# Fitting a minibinder to ribonuclease VapC

A tryptophan sits in a loop of the bacterial ribonuclease VapC, beside a stretch of helical surface where leucines mix with polar and charged residues. This was the target site for a 73-residue minibinder. All structures and binding outcomes here are computer predictions, not measurements.

Target sequence: MNRYVLDTSAVLALLNNEPGTEQVLEILDAATQGLASVHIPFMTLMELEYILLRRSSPAKTDQILSLVQAWPVIIEHSTEEWSHTAAKIKASTPLSVADAWICSLAQLLDAELVHKDPEYDAVSNLKSLQLPYKIR

Starting binder: SESLMDMLHEVMRRLLYIKIRLIHLLVRGGDDDDDDDDDDDEEKEEDEELYERLVSEIEEAEEIIKMLRAMLQ

Predicted structure:
Amino acid sequence: MNRYVLDTSAVLALLNNEPGTEQVLEILDAATQGLASVHIPFMTLMELEYILLRRSSPAKTDQILSLVQAWPVIIEHSTEEWSHTAAKIKASTPLSVADAWICSLAQLLDAELVHKDPEYDAVSNLKSLQLPYKIR
Amino acid sequence: SESLMDMLHEVMRRLLYIKIRLIHLLVRGGDDDDDDDDDDDEEKEEDEELYERLVSEIEEAEEIIKMLRAMLQ
């Protein structure tokens, strides 16, 4: 079974109908069929919320977040093992704290990280699916 | 049982896309920080009608999924 981790940019691509929307939809569709598991790190929900609050009312933000959480996804909450792995990555890379948590989750799950951020190219032993930047 | 599983997966797929359509509707309307654009009243009414229709379709799909899952036990 294929495993995927969506970072904030991957979720936003789908929410905003950006390039990469179709790839994220295919991944979620596979999850509805039980052919894949899709994981969203807990900090991604906080990042989505603050981004949405900058542009929308709290009520609309809550509605959108409720719909995202109703996707065929697993919200991953912190564990000691995950925290230790994230700390090691943060100590050895220039990644942000959030990015260290996110990519360490993908490593722990042996999952593909779905993202738009080329900074992850520097992380060794990371399976990665980089979404496109441009619409054709 | 395979045909019931196929039906379940199809309805779940449709539900996913309806939810995405609803998100896109909400995101499109989410940029009205100062709501003083009266020229768009007809468009807002159409969006509210679409919102209610999509919510109704979600509820219907969820009931069908519940029924199909019960039949697949």
């Amino acid at each position: 079974m294929n495993r995927y981790v969506l970072d904030t940019s991957a979720v936003l691509a789908l929410l905003n109908n950006e390039p990469g929307t179709e790839q994220v939809l295919e991944i979620l569709d596979a999850a509805t069929q039980g052919l894949a598991s899709v994981h969203i790190p807990f900090m991604t929900l906080m990042e989505l919320e603050y981004i949405l609050l900058r542009r929308s009312s709290p009520a609309k933000t809550d509605q959108i977040l409720s719909l995202v959480q109703a996707w065929p996804v697993i919200i991953e909450h912190s564990t000691e093992e995950w925290s230790h792995t994230a700390a090691k990555i943060k100590a050895s890379t220039p990644l942000s704290v959030a990015d260290a948590w996110i990519c360490s989750l993908a490593q722990l799950l042996d999952a593909e990280l779905v993202h738009k951020d080329p900074e992850y190219d520097a992380v060794s032993n990371l399976k990665s699916l980089q979404l496109p930047y441009k619409i054709r | 049982s395979e045909s019931l599983m196929d039906m379940l997966h199809e309805v779940m797929r449709r539900l996913l896309y309806i939810k995405i359509r609803l998100i896109h509707l909400l995101v499109r309307g989410g940029d009205d920080d100062d709501d003083d654009d009266d020229d768009d009243d007809e468009e807002k009414e159409e969006d509210e009608e679409l919102y209610e229709r999509l919510v109704s379709e979600i509820e219907e799909a969820e009931e069908i999924i519940k029924m199909l899952r019960a039949m697949l036990q």

The binder laid its first helix across the site, meeting that tryptophan, target W71, while an acidic loop led to its second helix. Each step mutated the reference, meaning the best design so far. Residues marked "target" belong to VapC, and all others to the binder.

## Step 1: L16->F, L22->S, D33->E

L16 packed against target L28 and W71, and L22 against target L67, while loop residue D33 had no steady partner. These mutations appeared to leave predicted affinity far lower, with no reliable pose. A bulkier ring at 16 or lost hydrophobic surface at 22 could each be responsible.

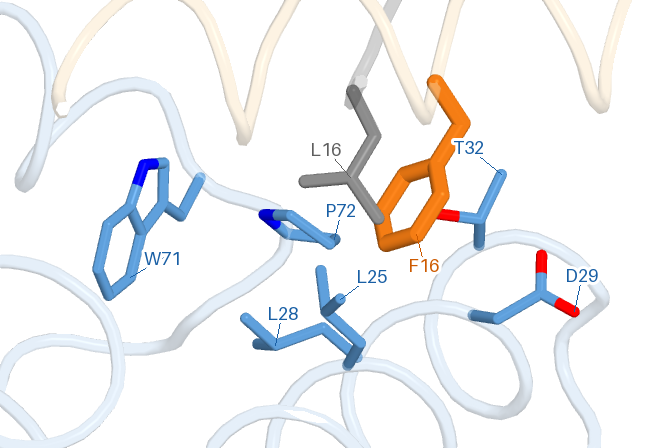
L16->F near target L28 and W71, with the old side chain gray, the new one orange and target residues blue. Only one of the repeated predictions is pictured each time, with dashes for its possible hydrogen bonds; some don't hold up in repeat predictions, and the text doesn't count them.

## Step 2: L22->N, D31->Q

L22 lay against target L67, and D31 grazed target R55. Set against the reference, this variant was a far weaker predicted binder, and its placement was uncertain. A polar amide probably covers a leucine poorly, though the lost negative charge near target R55 may also have mattered.

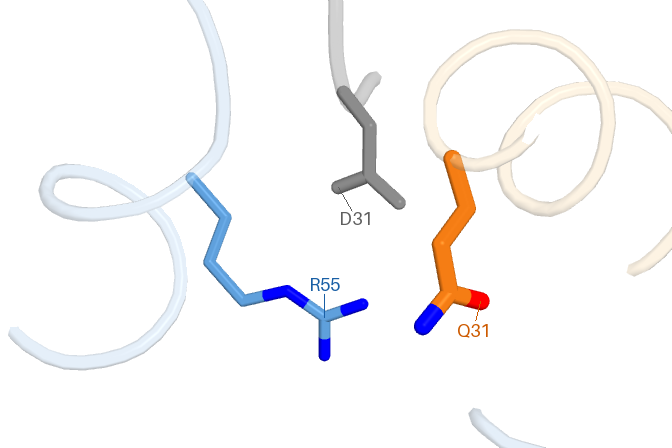
D31->Q near target R55, with the variant laid onto the earlier design's pose.

## Step 3: G29->I, G30->A

In the loop, the backbone of G29 hydrogen-bonded to target K60, and G30 brushed target R55, S56 and K60. Given these mutations, the model expected essentially unaltered binding. I29 packed on target K60 in place of the hydrogen bond, A30 remained peripheral, and D33 gained a salt bridge to the same lysine. The exchanges may have balanced out, and the reference stood.

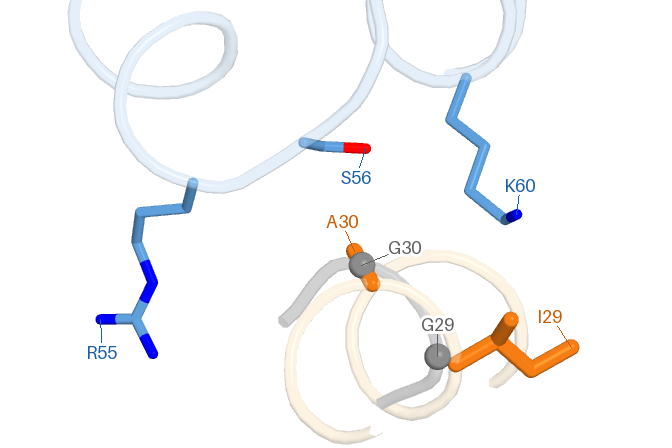
G30->A and G29->I near target R55, S56 and K60.

## Step 4: I20->M, L22->W

I20 rested on target L14 and W71, and L22 on target L67. Together these mutations were a large setback for predicted binding, leaving no trustworthy pose. Both new side chains were hydrophobic, which suggests that shape mattered too: methionine is longer and more flexible than isoleucine, and tryptophan much larger than leucine.

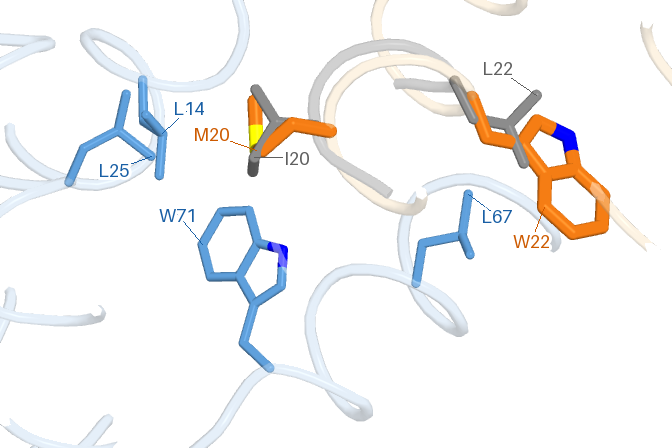
I20->M and L22->W near target L14, L25, L67 and W71.

## Step 5: L22->K, L26->T

A helical turn apart, L22 contacted target L67, and L26 target Q63 and I64. Replacing them seemed to leave computed affinity much lower, and the model could not place the binder confidently. A charge and a short polar side chain plausibly spoiled this hydrophobic strip.

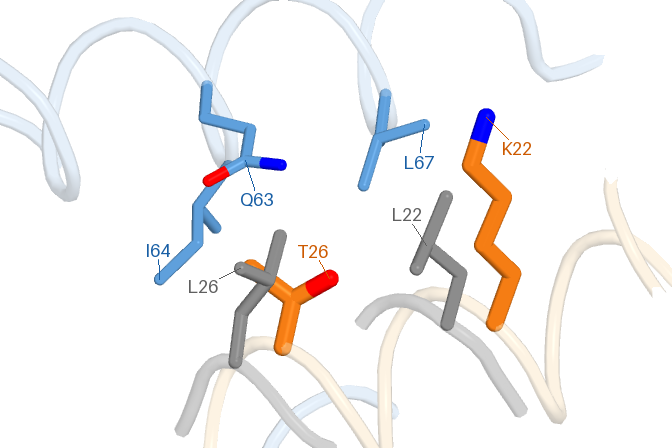
L26->T and L22->K near target Q63, I64 and L67.

## Step 6: I20->P, D32->Q

I20 packed on target L14 and W71, whereas D32 made no lasting contact. The variant was predicted to bind far more weakly than the reference, and no dependable pose emerged. Proline is the likelier cause, since it lacks the backbone NH that a helix needs for hydrogen bonding.

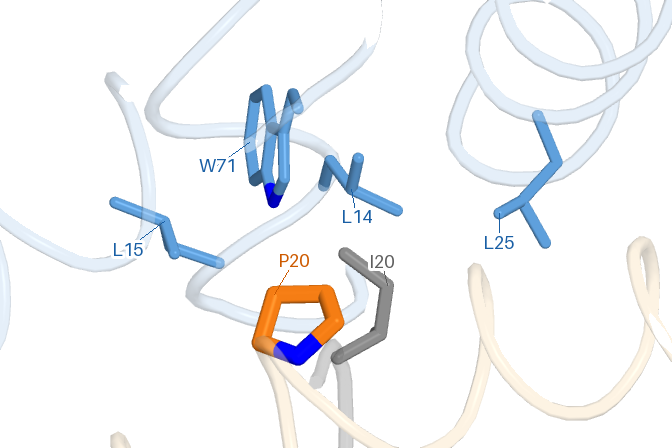
I20->P near target L14, L15, L25 and W71.

## Step 7: R13->Y, K19->S, H24->R

R13 formed a salt bridge with target D29, and K19 lay on target L67 and A70. H24 touched target N17 and hydrogen-bonded to the backbone of target L14. With these mutations the model expected improved binding, and the variant became the reference.

Y13 packed on target D29 without the salt bridge. S19 still touched target L67 and now hydrogen-bonded to target W71, while R24 kept the histidine's contacts and added a hydrogen bond to target T21. H9 and L16 also gained packing on target T32, and I23 on target I64. A smaller residue at 19 may have let the helix settle closer while arginine reached farther, but no single mutation can be credited.

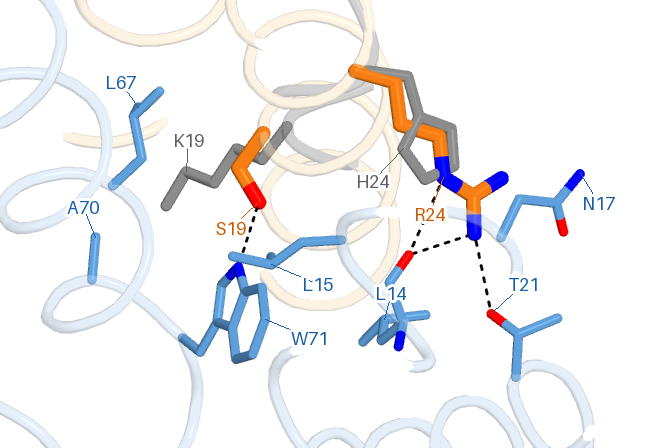
H24->R and K19->S near target L14, N17, T21, L67 and W71.

## Step 8: L15->I, I23->V

Binder L15 only skimmed target A70, while I23 nestled among target L15, I64, L67 and W71. Introducing this pair was a setback for predicted binding. I15 had no steady contact, V23 no longer reached target W71, and L16 lost target T32. Valine is one carbon shorter than isoleucine and may have underfilled the space.

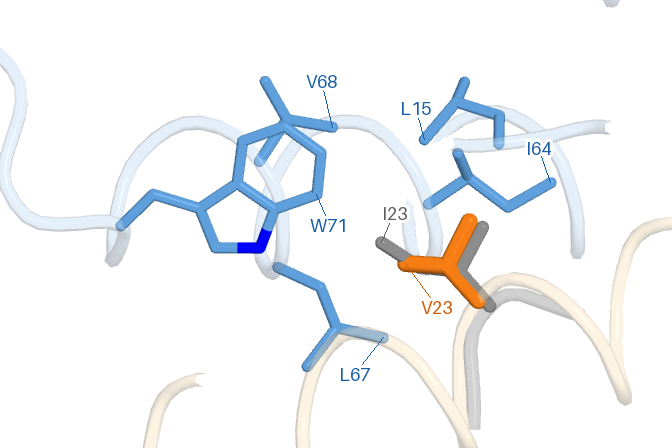
I23->V among target L15, I64, L67, V68 and W71.

## Step 9: L15->F, V27->L

Binder L15 had only a glancing contact with target A70, as did V27 with target N16 and I64. The mutations appeared to leave predicted affinity higher, and both were carried forward. F15 packed on target A70, and L27 on target L15 and I64. Elsewhere, L16 reached target L25, and I58 of the second helix met target L67. The larger hydrophobic side chains probably closed gaps at the edges of the interface.

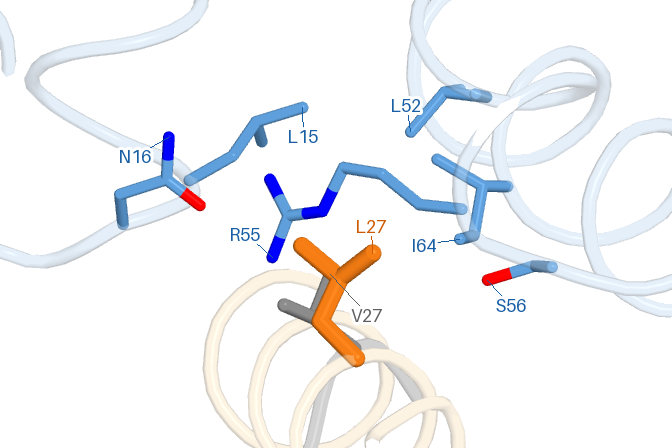
V27->L near target L15, N16, L52 and I64.

## Step 10: R24->S, L26->S

R24 hydrogen-bonded to target T21 and the backbone of target L14 and touched target N17, while L26 covered target K60, Q63 and I64. Against the reference, the double serine variant was a weaker predicted binder.

S24 bonded only to the backbone of target L15, and S26 made just faint contacts. L22 and I23 lost target L67, and L27 traded target I64 for target L52. Although Y13 and F15 gained some packing, the serines seemed too short to hold this end of the helix in place.

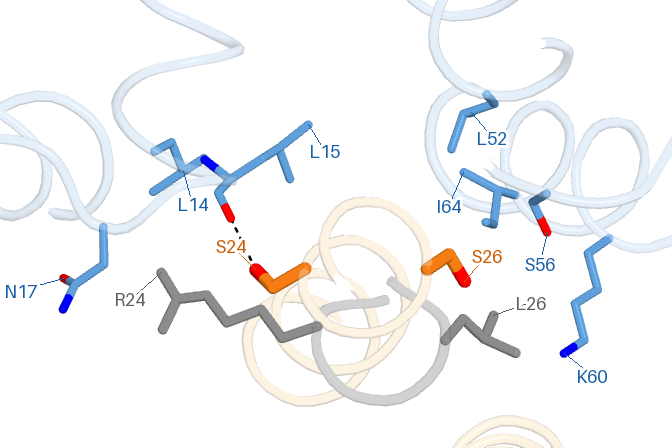
L26->S and R24->S near target L14, L15, N17, K60 and I64.

## Step 11: Y17->H, E62->L

Y17 packed on target L25, and E62, in the second helix, had no regular partner. Given this pair, the model expected better binding, and the variant became the reference.

H17 kept the contact with target L25 and added a hydrogen bond to target D29, while L62 only brushed target A70. H9 gained a backbone hydrogen bond with target Q33 and F15 reached target L67, though L16 lost target L25. Histidine plausibly suits a spot between a leucine and an aspartate, offering both a ring and a hydrogen-bond donor, but its effect was not separated from that of L62.

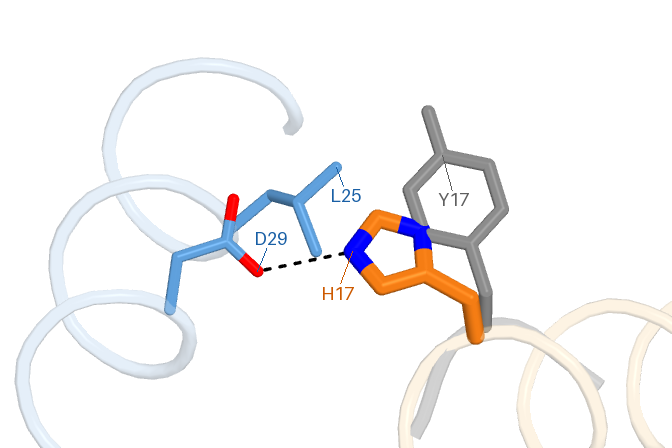
Y17->H beside target L25 and D29.

## Step 12: H9->T, L16->R, I20->F

H9 packed on target Q33 and shared a backbone hydrogen bond with it. L16 lay against target L28, T32 and W71, and I20 against target L14. These mutations dealt predicted binding a large setback.

T9 scarcely reached the target, R16 exchanged its packing for a salt bridge with target D29, and F20 touched target L14 and L25. H17 lost both its partners, and F15 lost target L67. The salt bridge probably could not repay the lost packing, and the larger F20 may have crowded its neighbors.

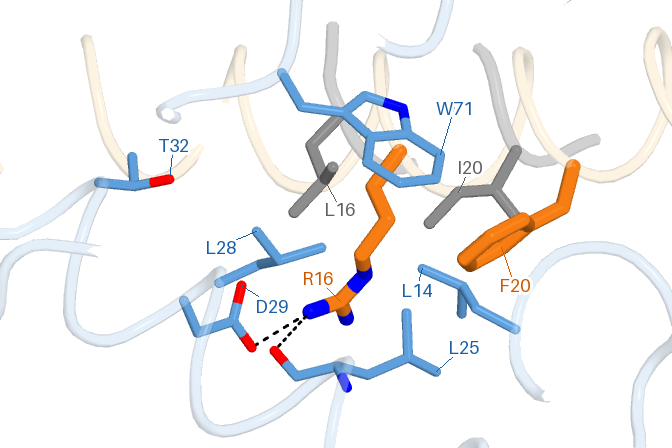
L16->R and I20->F near target L14, L25, L28, D29 and W71.

## Step 13: F15->W, L22->F, Y51->F

F15 by now covered target L67, A70 and W71. L22 also touched target L67, and Y51 hydrogen-bonded to target Q63. The mutations seemed to leave modelled affinity far lower.

F22 kept its partner, but neither W15 nor F51 held a steady contact. Tryptophan may have been too large for position 15, and F51 lacked tyrosine's hydrogen-bonding hydroxyl. New contacts from I20 to target W71 and from G29 to target K60 apparently did not compensate.

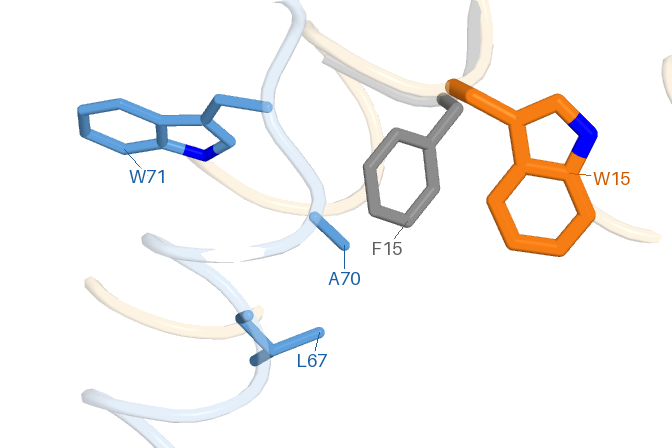
F15->W near target L67, A70 and W71.

## Step 14: D33->E, E46->A

Neither D33 in the loop nor E46 in the second helix engaged the target consistently. This variant was predicted to be about equivalent to the reference, which was retained. The new residues also lacked partners. The result suggests that D33->E contributed little to the drop in step 1.

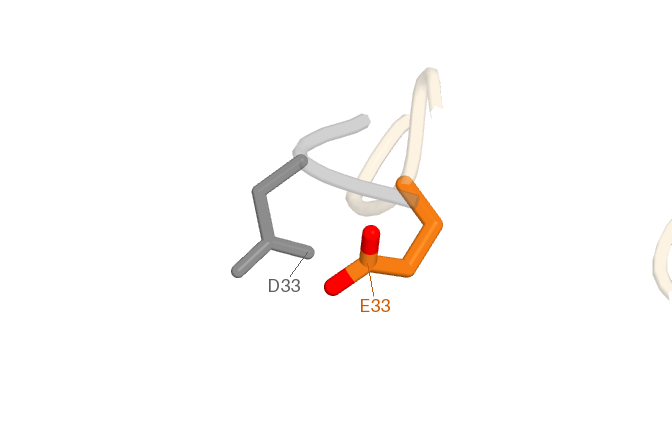
D33->E, with no target residue close enough to be drawn.

## Step 15: L16->I, R24->P

L16 packed on target L28, T32 and W71, and R24 engaged target L14, N17 and T21. With these mutations, the model expected greatly diminished binding.

I16 kept target L28 and reached target P72 but lost the other partners, while P24 made no steady contact. H9 lost its hydrogen bond, and L27 left target L15. Proline probably distorted the helix as well as removing arginine's bonds, so the cost of isoleucine alone is unknown.

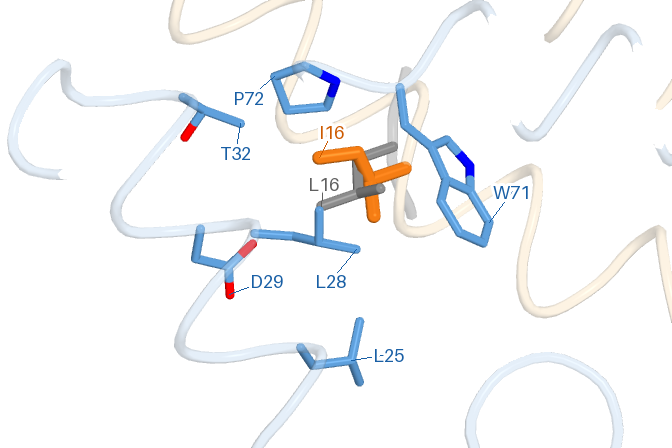
L16->I near target L28, T32, W71 and P72.

## Step 16: G29->I, D34->N, E45->A

G29 now only grazed target K60, and D34 and E45 had no stable contacts. This set was neutral for predicted binding and was not kept. The backbones of I29 and L26 hydrogen-bonded to target K60, and D31 engaged target S57, while N34 and A45 stayed unpartnered. As in step 3, new loop contacts brought no clear benefit, perhaps because they were exposed to water.

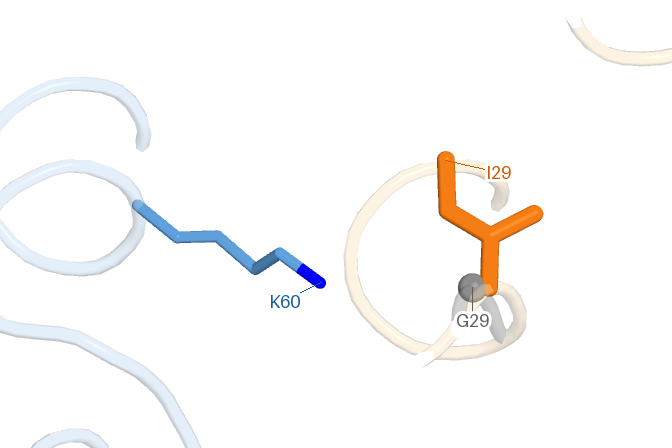
G29->I beside target K60.

## Step 17: V11->T, D33->E, I64->R

V11, D33 and binder I64 all lacked steady contact with the target. Mutating them appeared to leave predicted affinity about where it was, so the reference stayed. The replacements made no contacts either, which probably explains the tolerance.

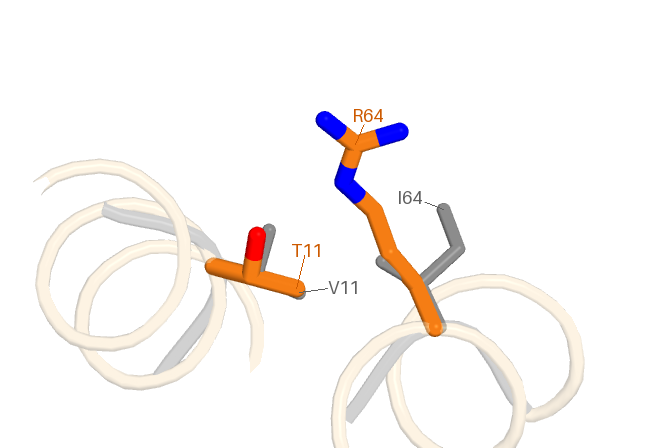
V11->T and I64->R, with no target residue near enough to be drawn.

## Step 18: M5->I, D6->N, D33->E

M5 and D6, early in the first helix, had no consistent target partners, nor did D33. The variant was an equivalent predicted binder and did not replace the reference. None of the new residues engaged the target, so these positions seemed to lie outside the working interface.

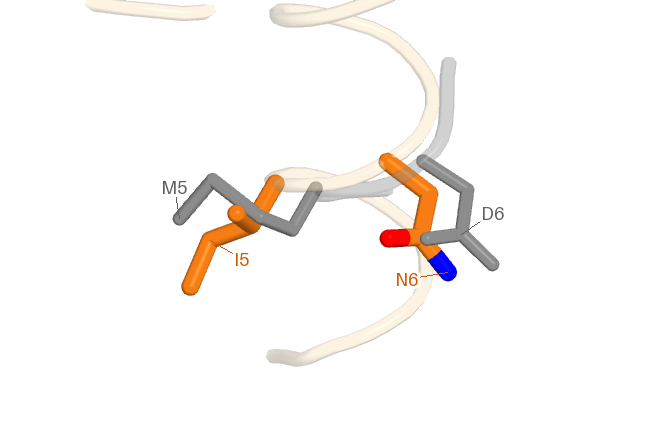
M5->I and D6->N, with no target residue close enough to be drawn.

## Step 19: Y13->H, F15->Y, L27->Q

Y13 packed on target D29, F15 on target L67, A70 and W71, and L27 on target L15, R55 and I64. Given these mutations, the model expected roughly unaltered binding, and the reference remained.

H13 hydrogen-bonded to target D29. Y15 kept the ring's packing and bonded to the backbone of target L67, while Q27 bonded to target N16 and the backbone of target L15. These gains may have offset the packing lost at 27, along with H9's hydrogen bond and L26's contact with target K60.

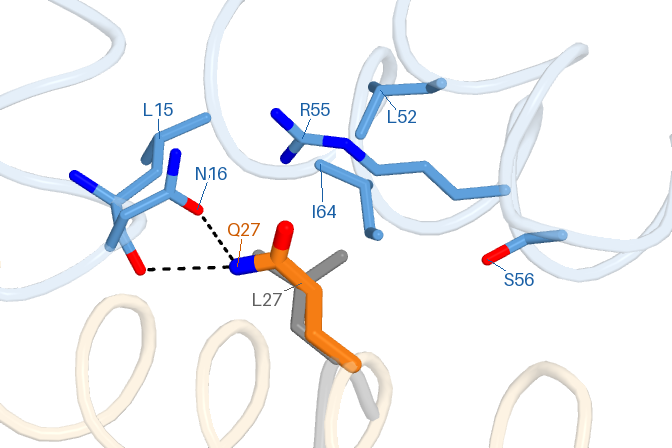
L27->Q near target L15, N16, R55 and I64.

## The resulting design

The best design came from step 11 and carried R13->Y, L15->F, Y17->H, K19->S, H24->R, V27->L and E62->L. It had a confidently modelled interface and far better predicted binding than the starting binder.

Final binder: SESLMDMLHEVMYRFLHISIRLIRLLLRGGDDDDDDDDDDDEEKEEDEELYERLVSEIEEALEIIKMLRAMLQ

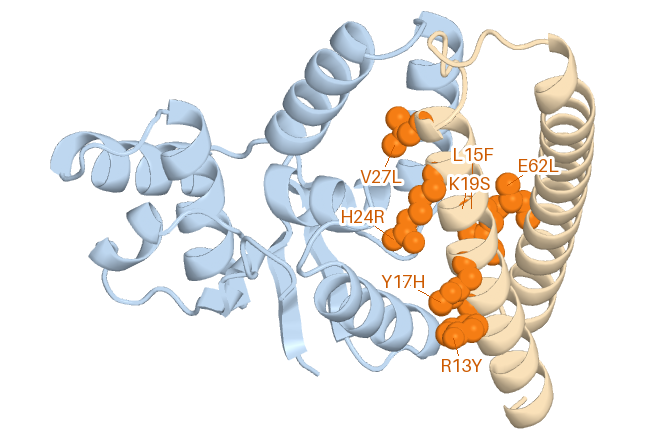
The whole final complex, with the target pale blue, the binder pale orange and side chains that differ from the start shown as orange spheres.

## What this target wants from a binder

The predictions favor an unbroken helix with closely fitted aliphatic side chains: L16 against target L28, T32 and W71, I20 against target L14, and L22, I23 and L26 along the target helix bearing I64 and L67. Every variant that altered one of these fared worse, although always alongside other mutations. Position 15 seems to suit phenylalanine or tyrosine over target A70 and W71, and position 27 a leucine or a hydrogen-bonding glutamine.

Around this core, the favored design places polar groups where they meet partners: H17 at target D29, a small S19 at target W71, a long R24 at target T21 and the L14 backbone, and Y51 at target Q63. H9, M12 and Y13 extend the interface toward target D29, T32 and Q33.

The predictions argue against prolines in the binding helix, polar or oversized replacements in the hydrophobic core, tryptophan at 15, and trading core packing for a salt bridge. Mutations confined to the acidic loop and to positions away from the target offered little predicted gain.